The target was an iron chaperone from Enterococcus: MDAYLHAQPLARQEILTKVRQLIRQGAPEAIEKISYGMPTFWQGENVVHFANFKHHLGFYPTPEAISHFANQLTDYKTSKGAVQFPYSQAIPYELIGDITRWKVAQMEKK

The starting nanobody, numbered sequentially along the chain: EVQLVESGGGLVQAGGSLRLSCVASGITISDNLVAWYRQPPGNERDWVATIVGDDTMYADSVKGRFTVSRDNAKNTLYLQMNSLEPEDTATYYCWDMLNGIWGQGTLVTVSS

Co-folded model of the target and the binder:
């Protein structure tokens, strides 16, 4: 995780560090790792992934989260398991945290 | 059933190009995270590239030389490989994250 963040442009490292911290707060038992070339939080299965791109933050909380939060994601480009948060807009840190907490709650309903 | 079938491998000289294909059935490529991996002879599988939605990522060793793309009408993922080097010699696999499914692989041999 640290090596990934330090390899990113300095202008993005502050944003990405805050995203990492908010996801960690929402999934305090998750393990940080790199999967598929991107930061991953894993807790018995994948919780969320994120990745830096030139013009947006990619967030991959899996399909059920995208469906559940669809009304709060209408201003963003989405696909079945992915959403793009453009850097031209403020990054929605609280929403990222909310989605992460929701994912953990679903996983704990075993 | 989810199935991934790679093709397009072969023998190519250093500096050459190849395009690999990964044809999917049982999933829709545009809806899933799919990755290319490669396994050099006698070594472990290494991550090469990922596509999810419109987002792409590349390993540092291939960045600027390899490009992933897709054709949604054919449900096919491509890996365009340019400026090939002998170190790129490997069996190339596509992998689907949701189902944990590998294809059969396609061998790429780069001669010097």
């Amino acid at each position: 995780m640290d090596a990934y963040l330090h390899a990113q442009p300095l202008a993005r490292q502050e944003i990405l560090t805050k995203v990492r911290q908010l996801i960690r707060q929402g999934a305090p038992e998750a393990i940080e790792k790199i999967s598929y070339g991107m930061p991953t939080f894993w807790q018995g299965e994948n919780v969320v992934h994120f990745a830096n791109f030139k013009h947006h933050l990619g967030f991959y909380p899996t399909p059920e989260a995208i469906s559940h939060f669809a009304n709060q994601l209408t201003d963003y480009k989405t696909s079945k398991g992915a959403v793009q948060f453009p850097y031209s807009q403020a990054i929605p840190y609280e929403l990222i945290g909310d989605i992460t907490r929701w994912k953990v709650a679903q996983m704990e309903k075993k | 059933e989810v199935q991934l079938v790679e093709s397009g491998g072969g023998l190519v000289q250093a500096g050459g190009s190849l395009r690999l294909s990964c044809v999917a059935s049982g999933i829709t490529i545009s809806d899933n995270l799919v990755a290319w991996y490669r396994q050099p002879p006698g070594n472990e599988r290494d991550w090469v590239a990922t596509i999810v939605g419109d987002d792409t990522m590349y390993a540092d060793s291939v960045k600027g030389r390899f490009t992933v793309s897709r054709d949604n009408a054919k449900n096919t993922l491509y890996l365009q490989m340019n400026s090939l080097e002998p170190e790129d010699t490997a069996t190339y696999y596509c992998w689907d994250m949701l189902n944990g499914i590998w294809g059969q692989g396609t061998l790429v041999t780069v001669s010097s």

All structures and binding effects below were computed, and none is an experimental finding.

The first variant, G53D/D55H, changed two CDR2 positions. Gly53 had only grazed target Ser79, while Asp55 lay against target Phe53 and hydrogen-bonded to His56, Tyr60 and Gln84. Predicted affinity sank below that of the template, the best design so far. No reliable pose emerged. Disturbing Asp55's hydrogen bonds may have hurt here, but the two mutations could not be separated.

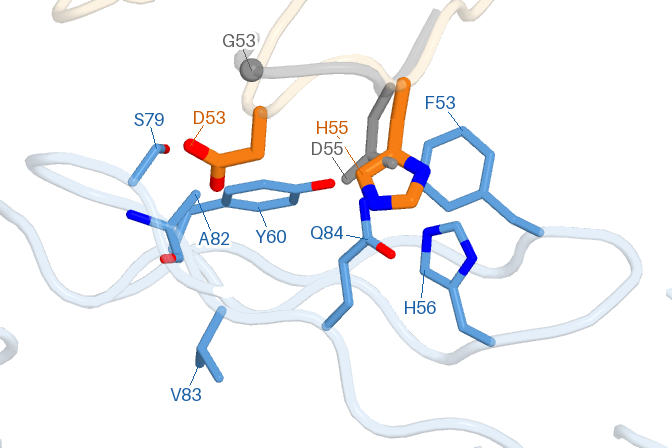
G53D/D55H overlaid on the template's pose near target Phe53, His56, Tyr60, Ser79 and Gln84, with old side chains gray, new ones orange and target residues blue. Here and below, any dashes link polar atoms that lie close in one sampled model; the description keeps to bonds found in a majority of the models.

L98Y replaced a CDR3 leucine that had no consistent contact with the target. The mutation tightened predicted binding and entered the template. Tyr98 rested against target Thr62 and Pro63, probably because its longer, flat side chain reached a surface that leucine had missed. Aromatic rings often pack well against proline.

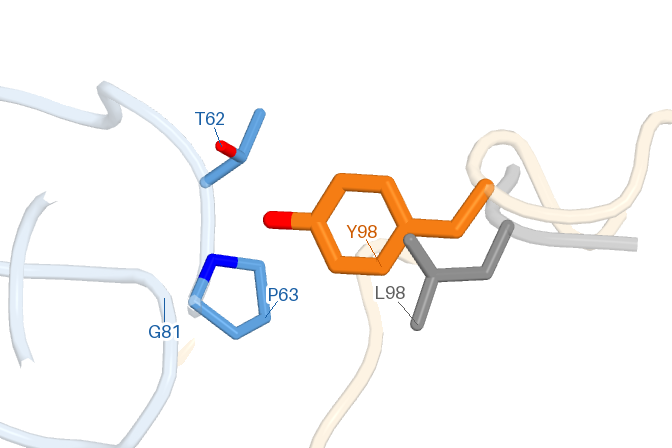
L98Y with target Thr62, Pro63 and Gly81.

D55L removed the aspartate that touched target Phe53 and Tyr60 and hydrogen-bonded to His56, Tyr60 and Gln84. The computed result was a large loss, with no dependable pose. Leucine is close to aspartate in size but has no polar side-chain atoms, so it likely left those target groups without a partner.

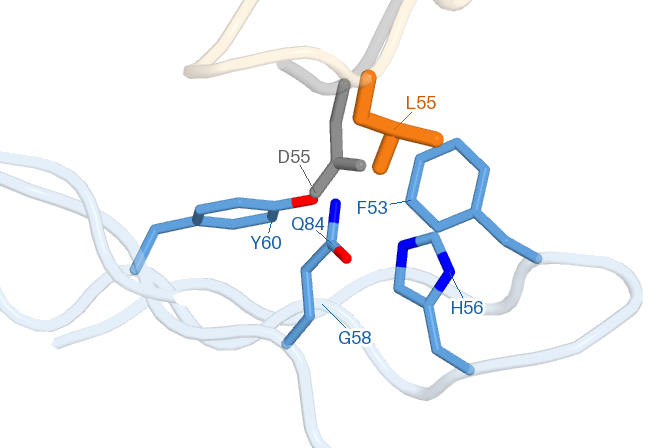
D55L overlaid on the template's pose beside target Phe53, His56, Tyr60 and Gln84.

V52M/D55L paired that leucine with a change at CDR2 Val52, which had packed against target Tyr60. The predicted outcome was a steep drop in affinity. Again the model could not place the binder with confidence. Since D55L alone had done the same, this showed only that Met52 did not rescue it.

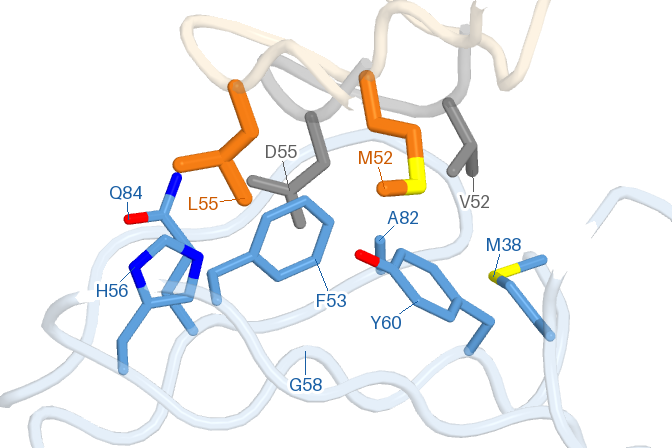
V52M/D55L near target Met38, Phe53, His56, Tyr60 and Gln84.

D31T/T50I/D54Y altered CDR1 Asp31, which leaned on target Lys80, and two CDR2 residues: Thr50, hydrogen-bonded to the target Tyr36 backbone, and Asp54, salt-bridged to target Lys77. The model expected weaker binding. Each replacement still touched the same partner, but the hydrogen bond and salt bridge were gone. Binder Leu33 also lost target Tyr36 and Met38, and framework Trp47 lost its bond to the Tyr36 backbone. Plain packing apparently did not make up for those losses.

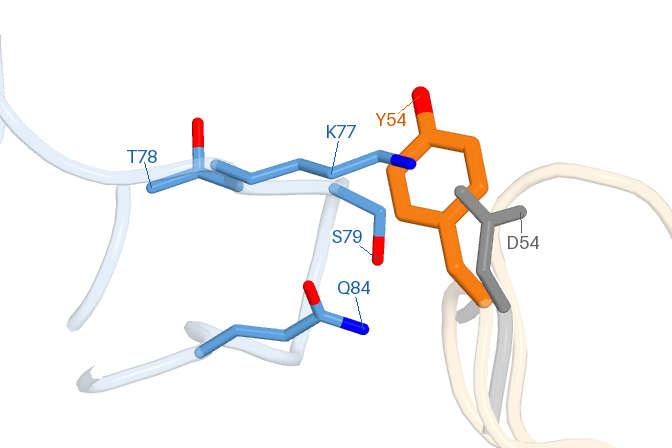
D54Y with target Lys77, Thr78, Ser79 and Gln84.

D55S shortened the aspartate bonded to target His56, Tyr60 and Gln84. Predicted affinity fell far below the template's, and no pose was convincing. Being polar was evidently not enough: serine may have been too short to reach those partners or to cover target Phe53.

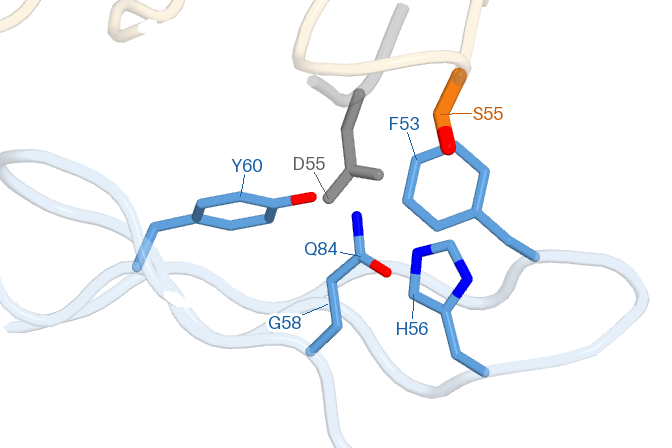
D55S beside target Phe53, His56, Tyr60 and Gln84.

N32D/G53D changed CDR1 Asn32, which had no stable target contact, and Gly53, which merely brushed target Ser79. Together they strengthened predicted binding, and both were carried forward. Asp32 formed a salt bridge with target Lys80, Asp53 hydrogen-bonded to Ser79, and binder Tyr98 picked up target Lys80 and Gly81. The firmer hold on this loop probably outweighed the loss of Asp55's bonds to target Tyr60 and Gln84.

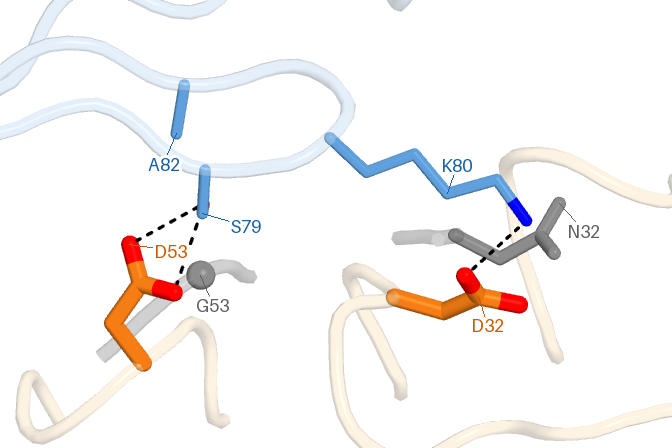
N32D/G53D with target Ser79, Lys80 and Ala82.

D32Y/L33T/T50I replaced the new salt-bridge partner of target Lys80, the CDR1 leucine touching target Tyr36 and Met38, and the threonine bonded to the Tyr36 backbone. The prediction was a heavy loss, without a trustworthy pose. A charge, a hydrophobic side chain and a hydroxyl went at once, so no single mutation could be blamed.

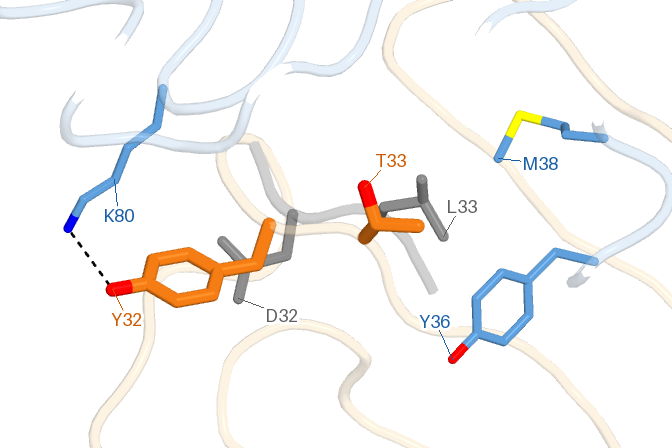
D32Y/L33T near target Tyr36, Met38 and Lys80.

T50V/D55Q changed Thr50, still bonded to the target Tyr36 backbone, and Asp55, now touching target Phe53 and bonded only to His56. The predicted outcome was much lower affinity, and the binder's placement was uncertain. Valine has threonine's shape without its hydroxyl, while glutamine is longer and more flexible than aspartate. Either difference could have mattered.

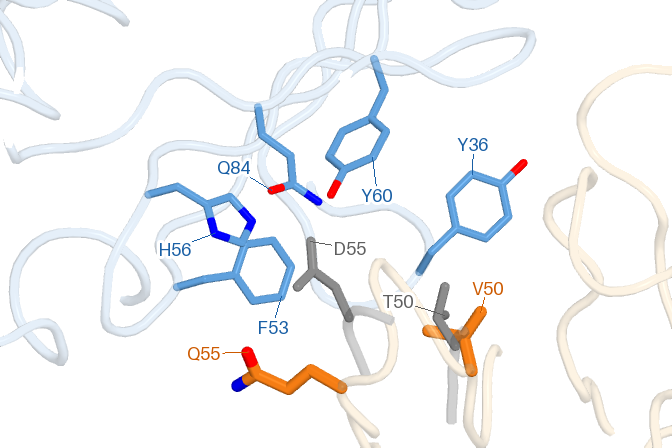
T50V/D55Q near target Tyr36, Phe53, His56, Tyr60 and Gln84.

T50S/D53P altered two hydrogen-bonding residues, Thr50 at the target Tyr36 backbone and Asp53 at target Ser79. The model expected diminished binding. Ser50 kept its bond, but Pro53 could only rest against Ser79, and binder Trp47 lost its bond to the Tyr36 backbone. New contacts from binder Asp31 to target Ser79 and binder Asp54 to target Gln84 apparently did not compensate. Proline may also have constrained CDR2.

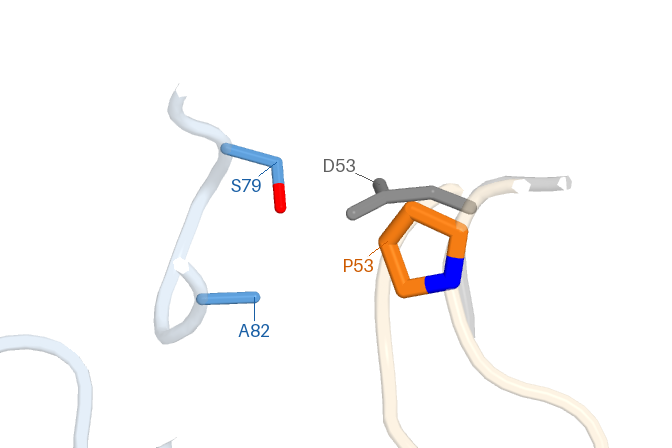
D53P with target Ser79 and Ala82.

M57Q/Y98L changed CDR2 Met57, which lay on target Met38 and Phe53, and Tyr98, which covered target Pro63, Lys80 and Gly81. Predicted affinity dropped well below the template's. Gln57 kept only Phe53, suggesting that an amide suited this hydrophobic patch poorly. Leu98 kept all of tyrosine's partners, but binder Asp32 lost its salt bridge and binder Met97 left target Tyr36 and His49.

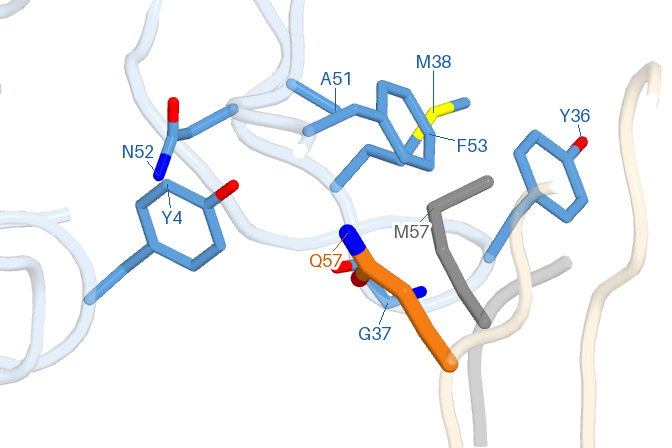
M57Q near target Tyr36, Gly37, Met38, Ala51 and Phe53.

D54R/Y98L combined the same replacement of Tyr98 with a charge reversal at Asp54, the salt-bridge partner of target Lys77. The pair greatly loosened predicted binding. Arg54 found no lasting contact, plausibly repelled by the lysine, and Leu98 lost target Gly81. The binder's Asp32 salt bridge, Asp53 hydrogen bond and Met97 contact with target His49 also disappeared. Both Y98L variants had lost that salt bridge, hinting that the ring helped position the binder on the Lys80 loop.

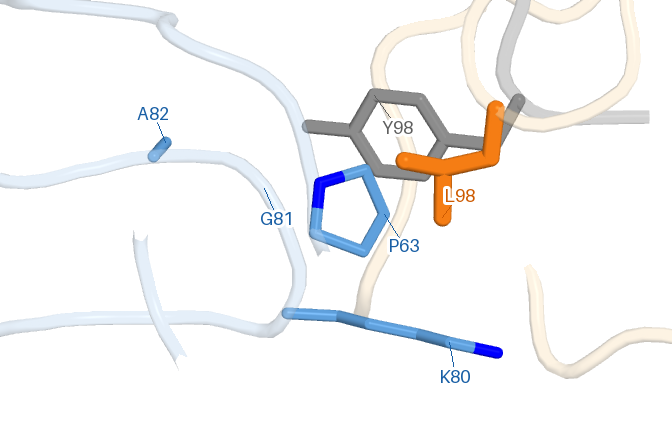
Y98L with target Pro63, Lys80, Gly81 and Ala82.

D53G/Y98F removed the aspartate bonded to target Ser79 and the hydroxyl of the tyrosine lying over target Pro63, Lys80 and Gly81. The computed result was a loss. Phe98 retained the same partners while Gly53 made no persistent contact. The missing Ser79 bond was the simpler explanation, although a role for the hydroxyl was not excluded.

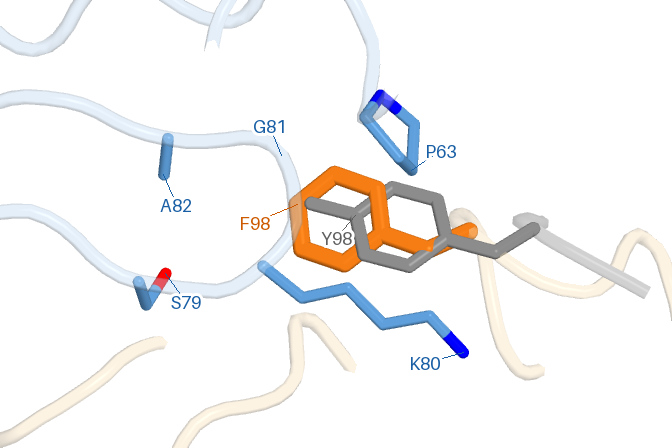
Y98F with target Pro63, Lys80 and Gly81.

T28S/M57F/M97E changed CDR1 Thr28, which had no regular target contact, Met57, on target Met38 and Phe53, and CDR3 Met97, on target Tyr36 and His49. The predicted outcome was a gain in affinity, and all three joined the template. Ser28 only skimmed target Lys80. Phe57 spread across target Gly37, Met38, Ala51 and Phe53, and Glu97 hydrogen-bonded to target Tyr36 and Asn46. Those two looked like the main contributors, though neither was isolated here.

Elsewhere, binder Ala35 met target Tyr36, Asp32 packed against Lys80, and Asp55 regained its bond to Tyr60. Binder Leu33 lost target Met38, Trp47 lost its backbone hydrogen bond, and Asp54's salt bridge to Lys77 proved dispensable.

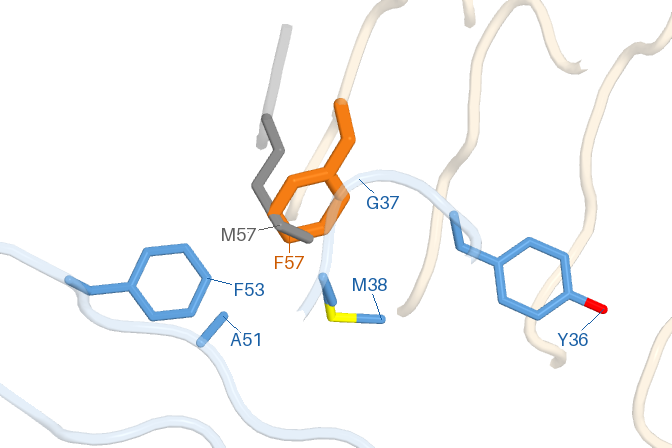
M57F with target Gly37, Met38, Ala51 and Phe53.

F57Y added a hydroxyl to the ring covering target Gly37, Met38, Ala51 and Phe53. The model expected poorer binding. Tyr57 kept Gly37 and Met38 but lost the other two, and binder Asp55 lost its bond to target Tyr60. The hydroxyl probably fitted badly in this nonpolar patch and shifted the ring.

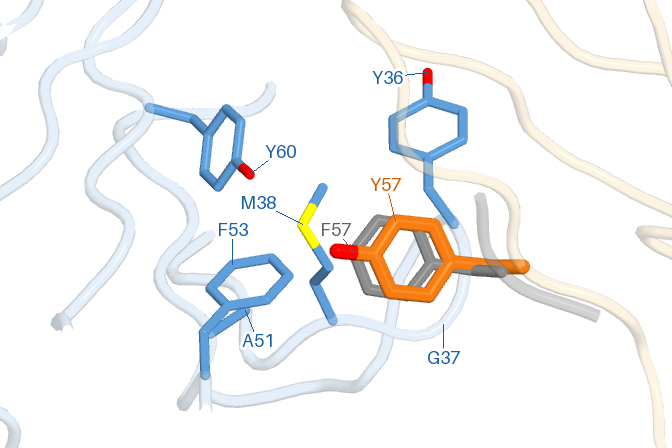
F57Y with target Gly37, Met38, Ala51 and Phe53.

W95G stripped away the CDR3 tryptophan that both packed against and hydrogen-bonded to target Tyr36. Predicted affinity sank far below the template's, with no credible pose. Glycine likely left a cavity beside Tyr36, and may also have made the base of CDR3 too flexible.

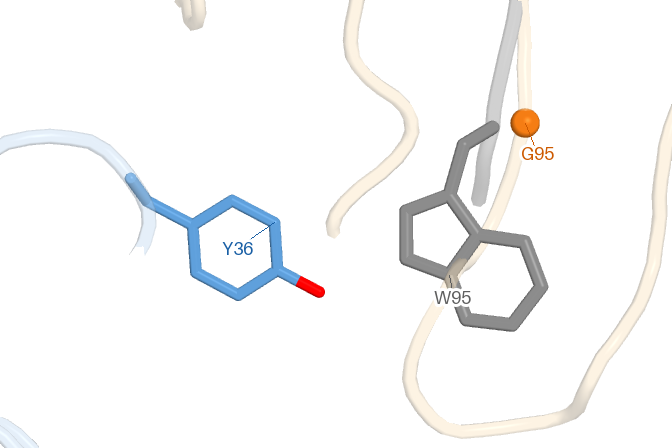
W95G overlaid on the template's pose beside target Tyr36.

V52Y/E97T replaced Val52, on target Tyr60, and Glu97, bonded to target Tyr36 and Asn46. The mutations sharply weakened predicted binding. Tyr52 kept Tyr60 and added packing and a backbone hydrogen bond at target Gly81, but Thr97 hardly reached Tyr36. Binder Asp32, Ala35 and Tyr98 also lost packing against target Lys80, Tyr36 and Gly81, respectively. Losing glutamate's bonds probably cost more than the tyrosine added, though its bulk may have hurt too.

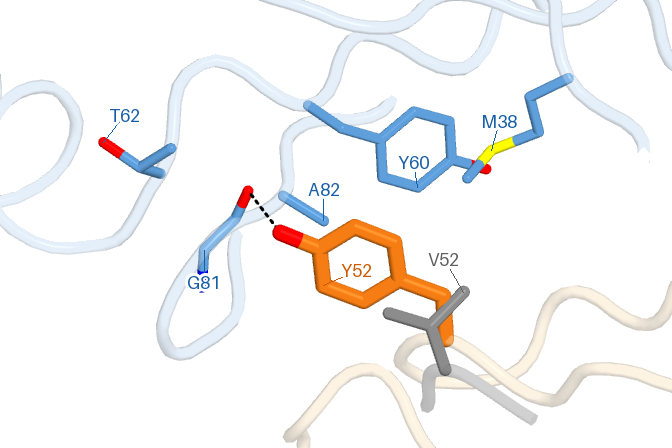
V52Y near target Met38, Tyr60, Thr62 and Gly81.

E97M reverted only the glutamate bonded to target Tyr36 and Asn46. The prediction was a large loss. Met97 packed against target Tyr36 and His49 but replaced neither hydrogen bond, while binder Ala35 lost its contact with Tyr36 and Trp95 lost its bond to it. This single mutation suggested that position 97 needed a good hydrogen-bond acceptor as well as length.

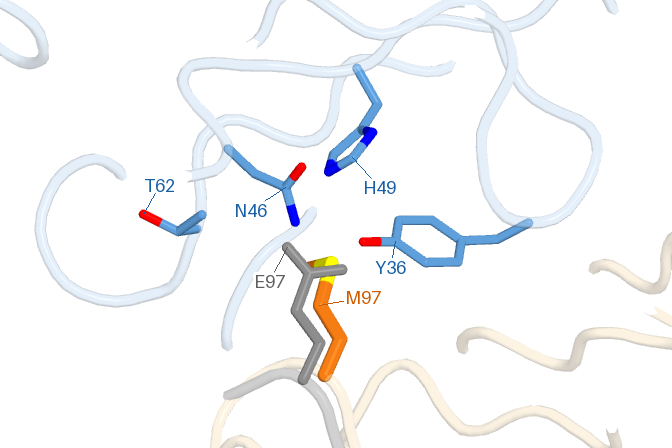
E97M with target Tyr36, Asn46 and His49.

D55H changed the aspartate that by now touched target Phe53 and hydrogen-bonded only to Tyr60. The predicted outcome was higher affinity, and His55 entered the template. It stayed against Phe53 without a hydrogen bond, and binder Phe57 lost target Ala51, so the contacts did not explain the gain. Favorable ring packing was one possibility. G53D/D55H had fared worse in the starting design, yet both mutations were now present, suggesting that their value depended on the surrounding residues.

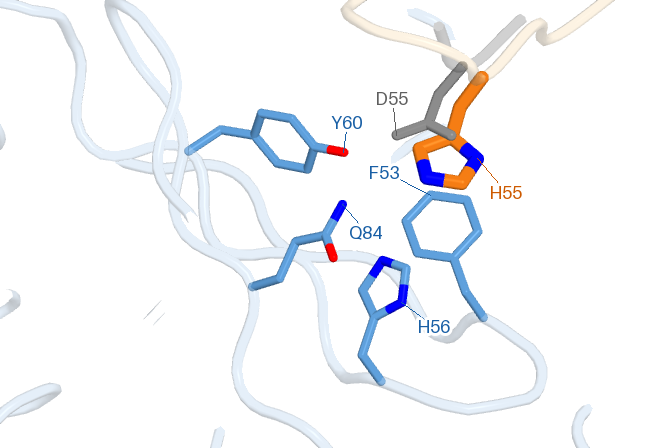
D55H beside target Phe53, His56, Tyr60 and Gln84.

That variant was the best overall, with a confidently modelled interface and far better predicted binding than the start. It carried T28S/N32D/G53D/D55H/M57F/M97E/L98Y: EVQLVESGGGLVQAGGSLRLSCVASGISISDDLVAWYRQPPGNERDWVATIVDDHTFYADSVKGRFTVSRDNAKNTLYLQMNSLEPEDTATYYCWDEYNGIWGQGTLVTVSS

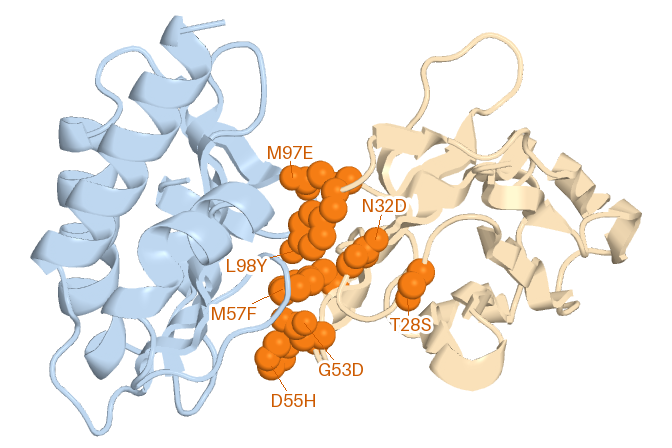
The final complex, with the target pale blue, the binder pale orange and side chains that differ from the start as orange spheres.

Overall, the predictions favored a binder that surrounded target Tyr36. Binder Leu33, Ala35, Tyr37, Trp47 and Thr50 packed around it, while Trp95 and Glu97 added hydrogen bonds, with Glu97 also bonding to target His49 in the final model. The large aromatic at 95 and the carboxylate at 97 had the clearest support. Every variant that changed Thr50 did worse, though it was never changed alone.

On the target's Gly37, Met38 and Phe53 patch, the model preferred a nonpolar ring, phenylalanine, at binder position 57. Histidine did best beside it at 55 once the other mutations were in place, and Val52 remained against target Tyr60. Along the target's Ser79 to Gly81 loop, it favored aspartates at binder positions 32 and 53, facing Lys80 and Ser79, with Tyr98 spanning from that loop to Pro63.

The predictions argued against glycine at 95, methionine at 97, tyrosine at 57, and leucine or serine at 55. With less certainty, they also disfavored leucine at 98, glutamine at 57 and a positive charge at 54. Variants that traded the hydrogen bonds at 53 or 97 for packing alone were all expected to bind more weakly.